Design review of a nanobody against a Lactococcus MmcQ-like protein

The target was an MmcQ-like protein from Lactococcus, or possibly one domain of it: MIALIFEKNGQLMIDLKLKPEHGDEVRIYDGVFPGYHMNKTHWNTVVVNNTNLPYDGLIKMIEESNMLTTK

The starting nanobody was: EVQLVESGGGLVEAGGSLRLSCVASGLANRNYVMAWFRQVPGQEREFVSHITKSLGIPYYADSVKGRFTISRDNAKNAMYLQMNELKPDDTAVYYCAAAPARLVRAGNIWSYAFWGQGTQVTVSS

Folding the sequences together gives this model.
């Protein structure tokens, strides 16, 4: 599973898998948290409609999650 | 010992371009965010841009977005700021800064523990 998409309190959330050190990088942005439903070591939650994470950053998270969850 | 050394500052006409460099030593392979701040005399330091190490995620202050591009060369422990369409309001001392990623909040000057000495950028009208 590359991503888990869900709604909480009317906000769109996405959980994405990263290497732990890369999680440290993305959580410097508002609206990015340790994974809500998943293993917190590798998974990170982005509040898609309420974050200052750049779009390019979200794309890189999706690409890495795809790499870590496939094959 | 962490040291940050900026270079590439100078005098340029409005509308021109300049490229700043910051070379770091003592960071080793640690997960540091590197950032640019700038300061006009008599004003507080202002966030300009940062870039993360592994994912290379750039982030920009609204005042420079679309005109400035940050990049990083991890093999050289170097960070760069390509400044295009320069305006007189971009005149400042530009500082390189670094901090461990886990301690950083995007745009927050108080996140950064290590600072360079600064390089002057002057944009004439």
């Amino acid at each position: 599973m590359i991503a888990l998409i869900f709604e909480k309190n009317g906000q769109l959330m996405i959980d994405l898998k990263l290497k732990p050190e890369h999680g440290d990088e993305v959580r410097i942005y508002d609206g990015v948290f340790p994974g809500y439903h998943m293993n917190k070591t590798h998974w990170n939650t982005v509040v898609v409609n309420n974050t200052n994470l750049p779009y390019d950053g979200l794309i890189k998270m999706i690409e890495e999650s795809n790499m870590l969850t496939t094959k | 010992e962490v040291q940050l050394v900026e270079s590439g500052g100078g005098l340029v006409e409005a509308g021109g371009s300049l490229r700043l460099s910051c070379v770091a030593s003592g960071l080793a392979n640690r997960n540091y965010v590197m950032a640019w701040f700038r300061q006009v005399p008599g004003q507080e330091r202002e966030f300009v841009s940062h870039i993360t190490k592994s994912l290379g995620i750039p982030y920009y202050a609204d005042s420079v977005k679309g005109r400035f591009t940050i990049s990083r060369d991890n093999a050289k422990n170097a960070m760069y700021l390509q400044m295009n369409e320069l305006k007189p309001d971009d005149t400042a001392v530009y500082y390189c800064a670094a901090a461990p990623a886990r301690l950083v909040r995007a745009g927050n000057i108080w996140s950064y523990a290590f600072w360079g000495q600064g390089t002057q950028v002057t944009v004439s009208s």

The site comprised an acidic helical stretch from Glu21 to Ile28, loop residues Tyr29, Asp30 and Asn52 to Pro54, and helical Gly57, Lys60 and Glu64. Numbering is sequential along each chain and follows no antibody scheme. All structures and outcomes here were computed, and none was measured in a laboratory. Each round mutated the parent, meaning the best design so far.

Round 1 changed Leu55 to Ile and Tyr59 to Gln in CDR2. Leu55 had touched target His22 and made backbone hydrogen bonds to Glu25 and Lys60, while Tyr59 lay against target Tyr29, Asn52 and Pro54 and hydrogen-bonded to Asn52. Predicted binding was impaired. Ile55 kept the leucine's contacts, but Gln59 reached only target Tyr29, making the lost ring the likelier cause.

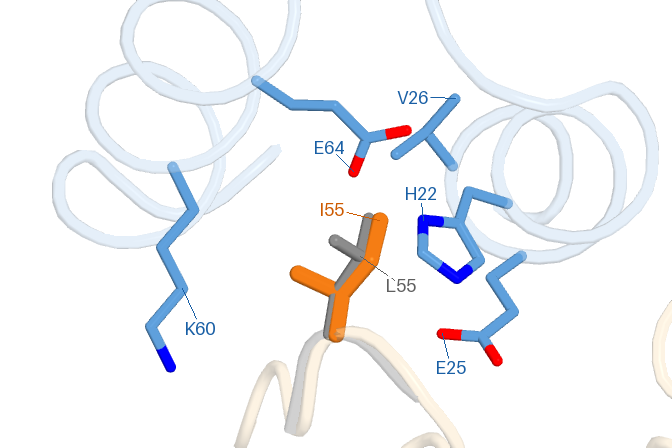
Leu55 to Ile near target His22, Glu25 and Lys60, with the old side chain gray, the new one orange and target residues blue. Here and below, any dashes link polar atoms that lie close in one sampled model; the text goes by what most predictions agree on, which may be fewer bonds.

Round 2 paired Tyr59 to His with Val104 to Ala, a CDR3 position touching target Ile28. The model indicated that binding was likely unaffected, and the parent stayed. His59 retained contact with target Tyr29 and Asn52, and Ala104 still met Ile28, suggesting that another ring could stand in for tyrosine.

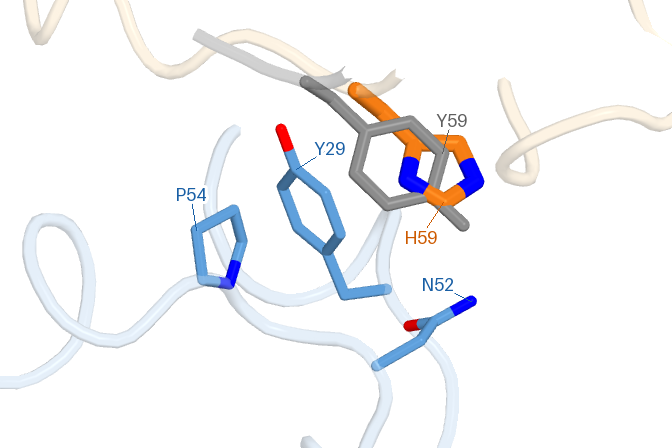
Tyr59 to His beside target Tyr29, Asn52 and Pro54.

Round 3 changed Asn31 to Arg in CDR1 and His50 to Asp in CDR2. Asn31 had hydrogen-bonded to the backbone of target Glu21, while His50 rested against target Ile28 and Tyr29 and bonded to the latter. This variant was predicted to underperform the parent. Arg31 traded its hydrogen bond for a salt bridge with target Asp24, and Asp50 only grazed Tyr29. The bridge apparently could not offset those losses.

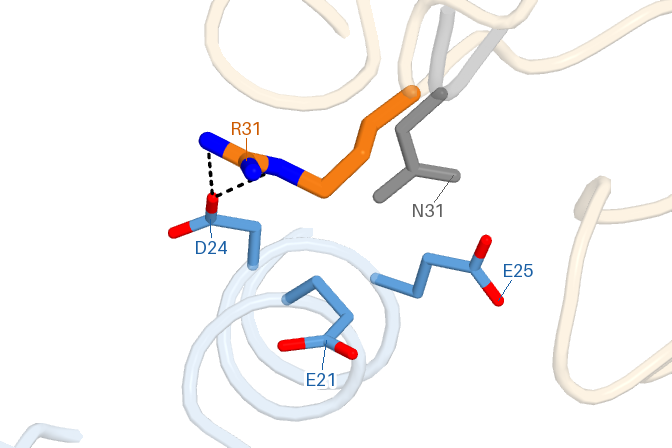
Asn31 to Arg beside target Glu21, Asp24 and Glu25.

Round 4 combined Gly56 to Leu in CDR2 with Ser111 to Thr in CDR3. The Gly56 backbone had bonded to target Lys60, whereas Ser111 had no lasting contact. The computed verdict was better, and both mutations were carried forward. Leu56 kept the same bond and Thr111 gained no steady partner, so the contacts did not explain the gain.

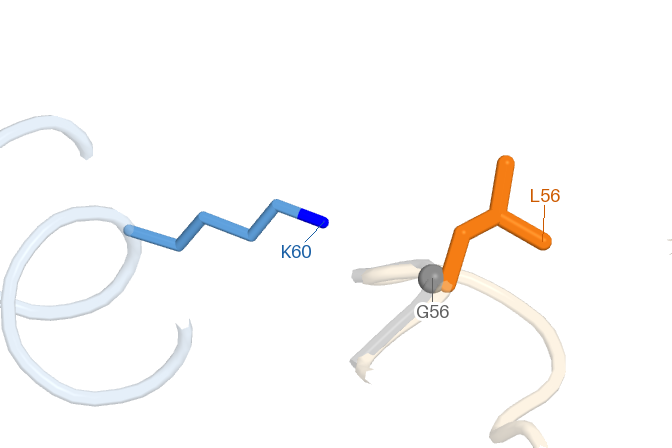
Gly56 to Leu beside target Lys60.

Round 5 changed Thr52 to Ser in CDR2 and returned the noncontacting Thr111 to Ser. Thr52 had touched and hydrogen-bonded to target Glu25. Predicted binding stayed put, and so did the parent. Ser52 made the same contacts, probably because it too offers the carboxylate a small hydroxyl side chain.

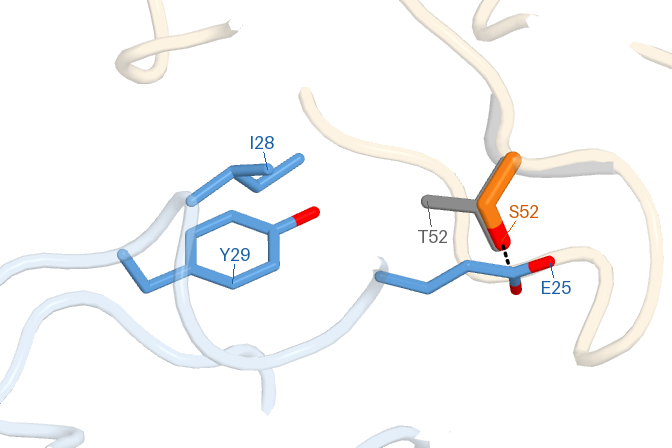
Thr52 to Ser beside target Glu25, Ile28 and Tyr29.

Round 6 made only Tyr59 to Ile, replacing the ring that spanned target Tyr29, Asn52 and Pro54. The modelled effect was a reduction in binding. Of those partners, Ile59 kept only Tyr29. A branched hydrophobic residue seemed to lack the reach and polar group needed to engage Asn52.

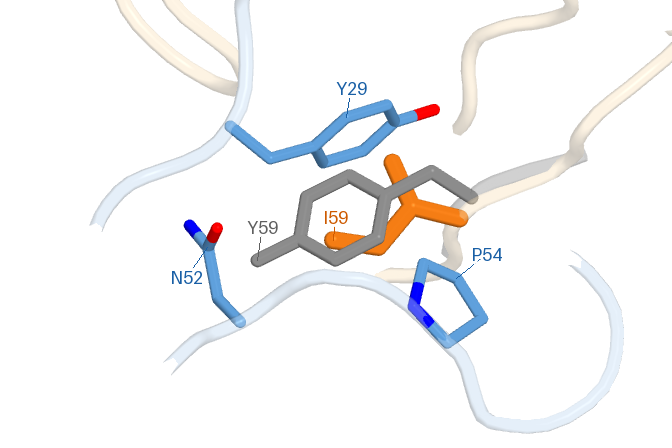
Tyr59 to Ile beside target Tyr29, Asn52 and Pro54.

Round 7 changed Ala101 to Ser and Arg102 to Ile in CDR3. Ala101 had sat against target Asp24 and Glu25, with Arg102 just brushing Asp24. Predicted binding was preserved, and the parent was retained. Ser101 kept both contacts and Ile102 settled against Asp24, suggesting that serine was small enough to fit and the neighbouring charge was dispensable here.

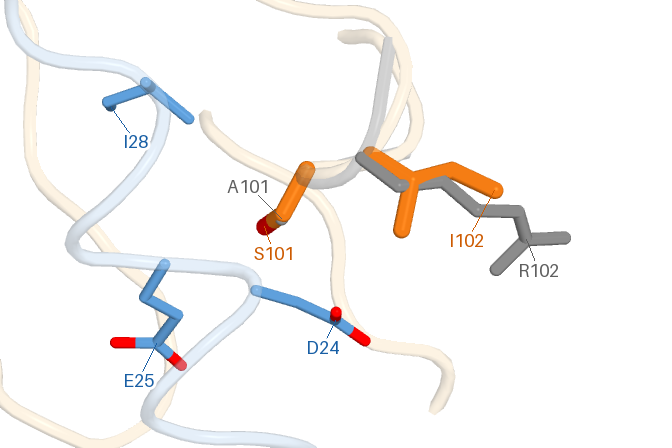
Ala101 to Ser and Arg102 to Ile beside target Asp24, Glu25 and Ile28.

Round 8 combined Asn31 to Leu with Tyr59 to Val, replacing the hydrogen-bond partners of target Glu21 and Asn52. According to the model, binding likely diminished greatly. No reliable bound arrangement emerged, so new contacts could not be read. Removing polar anchors at both ends of the site was a plausible cause.

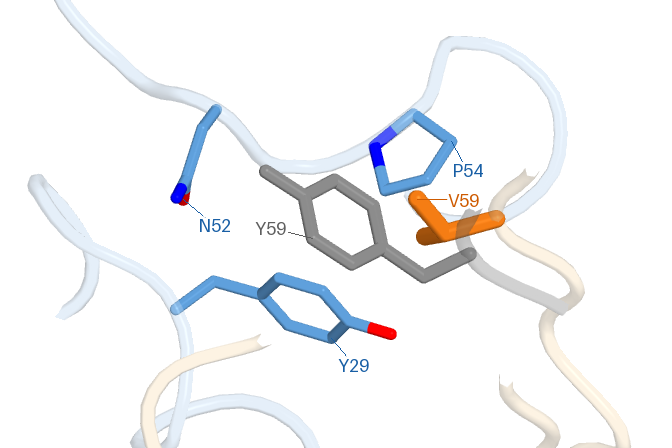
Tyr59 to Val with target Tyr29, Asn52 and Pro54.

Round 9 changed Ser54 to His in CDR2. The serine had touched target His22 and bonded to Glu25 through both backbone and side chain. This design was predicted to outperform the parent and replaced it. His54 gave up the side-chain bond but kept the backbone one and lay against both His22 and Glu25. Its larger ring probably covered the helix surface better.

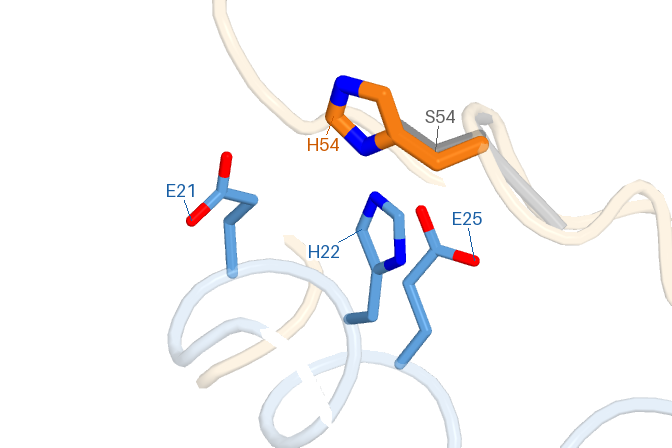
Ser54 to His beside target Glu21, His22 and Glu25.

Round 10 changed Ala101 to Arg, where the methyl group had met target Asp24 and Glu25. The computed verdict was far worse. Arg101 formed a salt bridge with Asp24, but binder Asn31 lost its bond to target Glu21 and binder His50 came away from target Ile28. Despite its complementary charge, the long side chain appeared to disturb the surrounding fit.

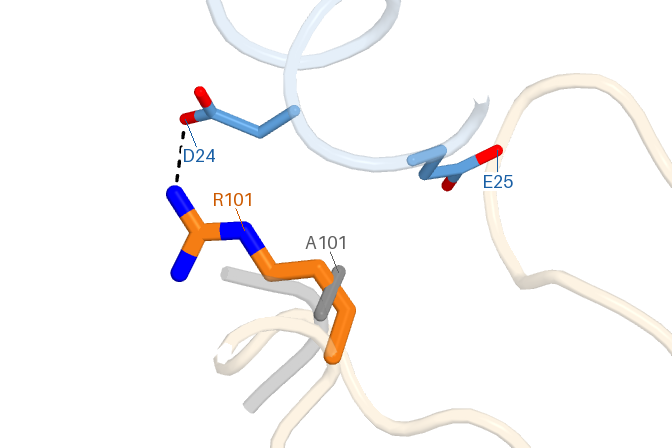
Ala101 to Arg beside target Asp24 and Glu25.

Round 11 paired Pro58 to Thr in CDR2 with Trp110 to Asp in CDR3. Pro58 had skimmed target Tyr29 and Pro54, and Trp110 had no persistent contact. Predicted binding went up, and this became the parent. Thr58 only grazed Pro54 and Asp110 found no steady partner. Their contacts did not explain the gain, and neither mutation could be credited alone.

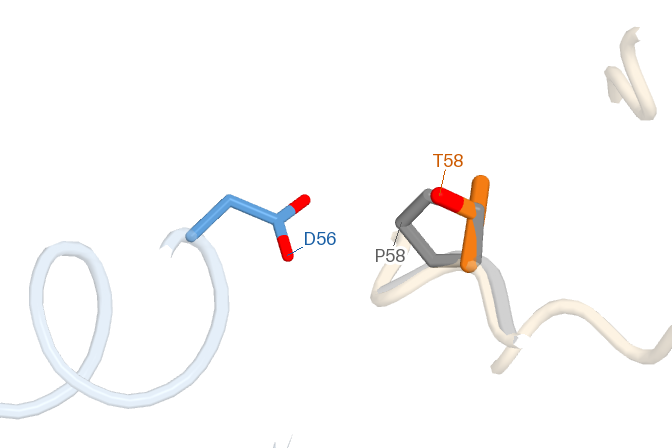
Pro58 to Thr near target Asp56.

Round 12 reverted His54 to Ser and Thr58 to Pro. In this parent, His54 touched target His22 and Glu25 and also bonded to Glu21, while Thr58 brushed target Pro54. The expected effect was a reduction in binding. Ser54 regained its side-chain bond to Glu25 but made none to Glu21, and binder Arg105 lost its links to target Arg27 and Asp30. This agreed with the earlier preference for histidine, although proline may have contributed.

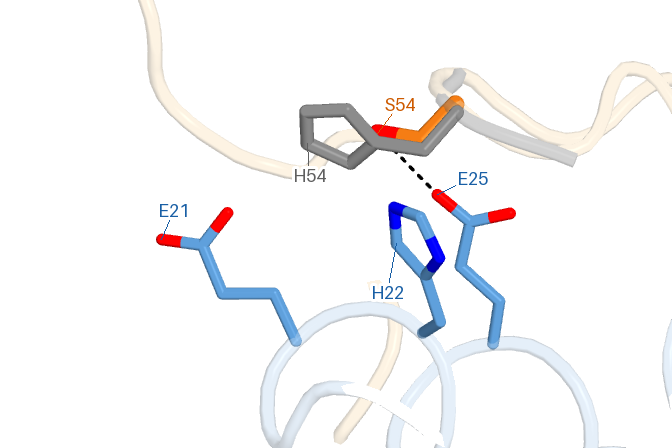
His54 to Ser beside target Glu21, His22 and Glu25.

Round 13 combined Asn31 to Arg with Ala101 to Arg. Asn31 had bonded to the target's Glu21 backbone, and Ala101 had touched Asp24 and Glu25. Predicted binding was severely impaired. The arginines formed salt bridges with Glu21 and Asp24 respectively, but binder His50 lost target Ile28 and binder His54 lost its bond to Glu21. Fit again seemed to matter more than charge pairing.

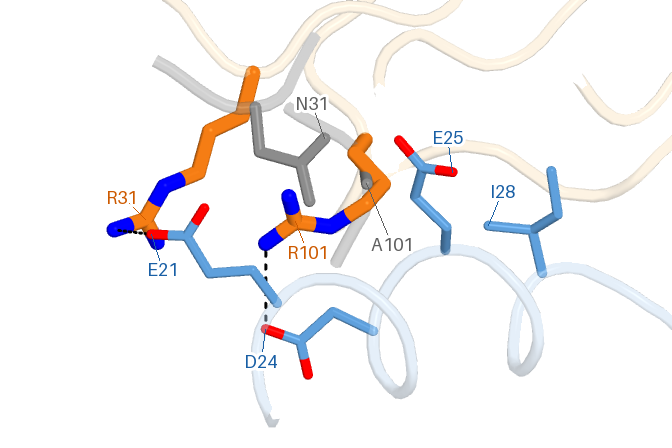
Ala101 to Arg and Asn31 to Arg beside target Glu21, Asp24 and Glu25.

Round 14 changed Leu55 to Gln and Leu56 to Met. Both backbones had bonded to target Lys60, with Leu55 also engaging His22 and Glu25. The model indicated that binding likely weakened. Gln55 kept its contacts, but Met56 lost the Lys60 bond and binder His54 shifted from target His22 toward Glu21. These side chains may help to position the loop's backbone.

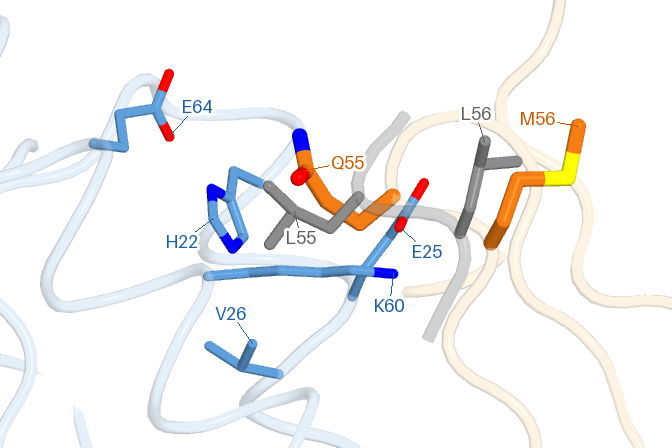
Leu55 to Gln and Leu56 to Met beside target His22, Glu25 and Lys60.

Round 15 changed Ile57 to Trp, at a CDR2 position nestled against target Tyr29, Pro54 and Gly57. The variant was predicted to underperform the parent. Trp57 additionally reached target Val26, Leu53 and Met61, but binder Leu55 and Leu56 lost their bonds to Lys60, and binder His50 lost Ile28. The bulky indole probably gained its contacts by displacing the loop.

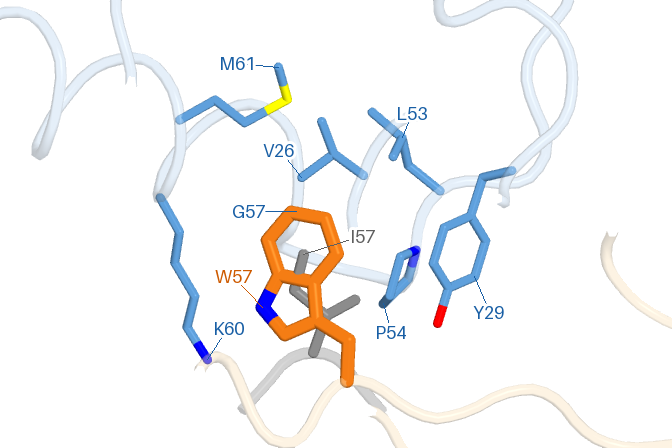
Ile57 to Trp among target Val26, Tyr29, Leu53, Pro54, Gly57, Lys60 and Met61.

Round 16 changed Thr52 to Tyr, replacing a hydrogen-bond partner of target Glu25. The computed verdict was far worse. The model could not place the nanobody with confidence, leaving no contacts to interpret. Since serine had been tolerated, the ring was probably too large for this position.

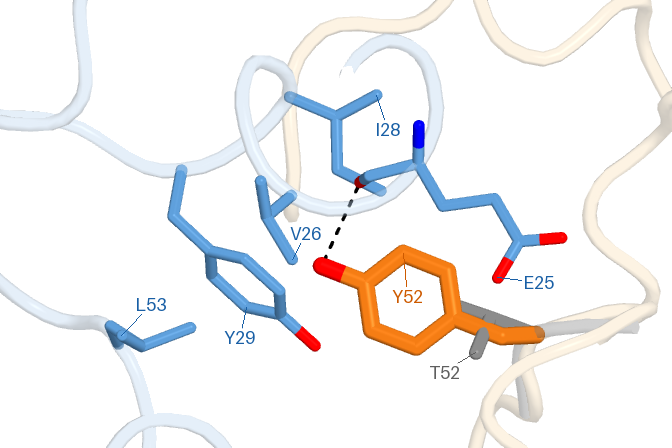
Thr52 to Tyr with target Glu25, Ile28 and Tyr29.

Round 17 combined Thr52 to Arg with Thr58 to Arg. Thr52 had bonded to target Glu25, while Thr58 lightly touched target Pro54. Predicted binding went down sharply. Arg52 bonded to target Tyr29 instead, and Arg58 formed a salt bridge with target Asp56. Meanwhile binder Asn31 lost its Glu21 bond, and binder His50 no longer rested against Ile28 or Tyr29. Crowding at position 52 was a likely cause, though it was not isolated.

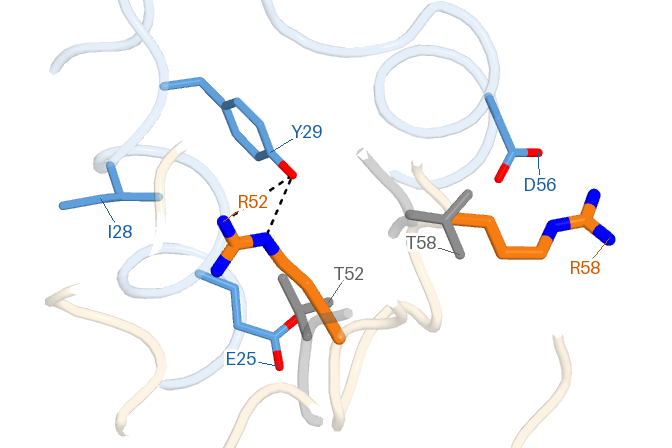
Thr52 to Arg and Thr58 to Arg beside target Glu25, Tyr29 and Asp56.

The best design came from round 11 and carried Ser54 to His, Gly56 to Leu, Pro58 to Thr, Trp110 to Asp and Ser111 to Thr. It was predicted to bind far better than the start, with a confidently modelled interface. Its sequence was: EVQLVESGGGLVEAGGSLRLSCVASGLANRNYVMAWFRQVPGQEREFVSHITKHLLITYYADSVKGRFTISRDNAKNAMYLQMNELKPDDTAVYYCAAAPARLVRAGNIDTYAFWGQGTQVTVSS

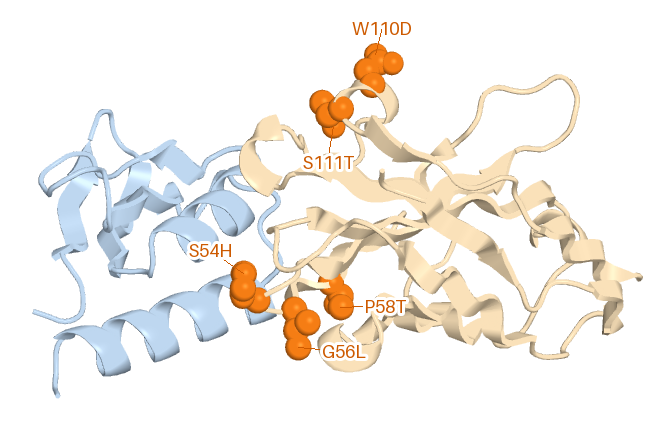
The final complex, with the target pale blue, the binder pale orange and side chains that differ from the start as orange spheres.

Overall, the predictions favored an interface carried largely by CDR2. They preferred His50 against target Ile28 and Tyr29, a small hydroxyl residue at binder position 52 for target Glu25, and histidine at 54 along target Glu21, His22 and Glu25. They also favored keeping the Leu55 and Leu56 backbones bonded to target Lys60, a moderately sized hydrophobic residue at binder position 57, and a polar aromatic ring at 59 that reached target Asn52.

Outside CDR2, the favored design kept Asn31 on the target's Glu21 backbone and a small residue at binder position 101. Binder Val104 and Ala106 held target Ile28, while Arg102 and Arg105 paired with target Asp24 and Asp30. The predictions disfavored bulk at binder positions 52, 57 and 101, loss of the ring at 59, and arginines that added a salt bridge to this acidic surface at the expense of existing hydrogen bonds and close packing.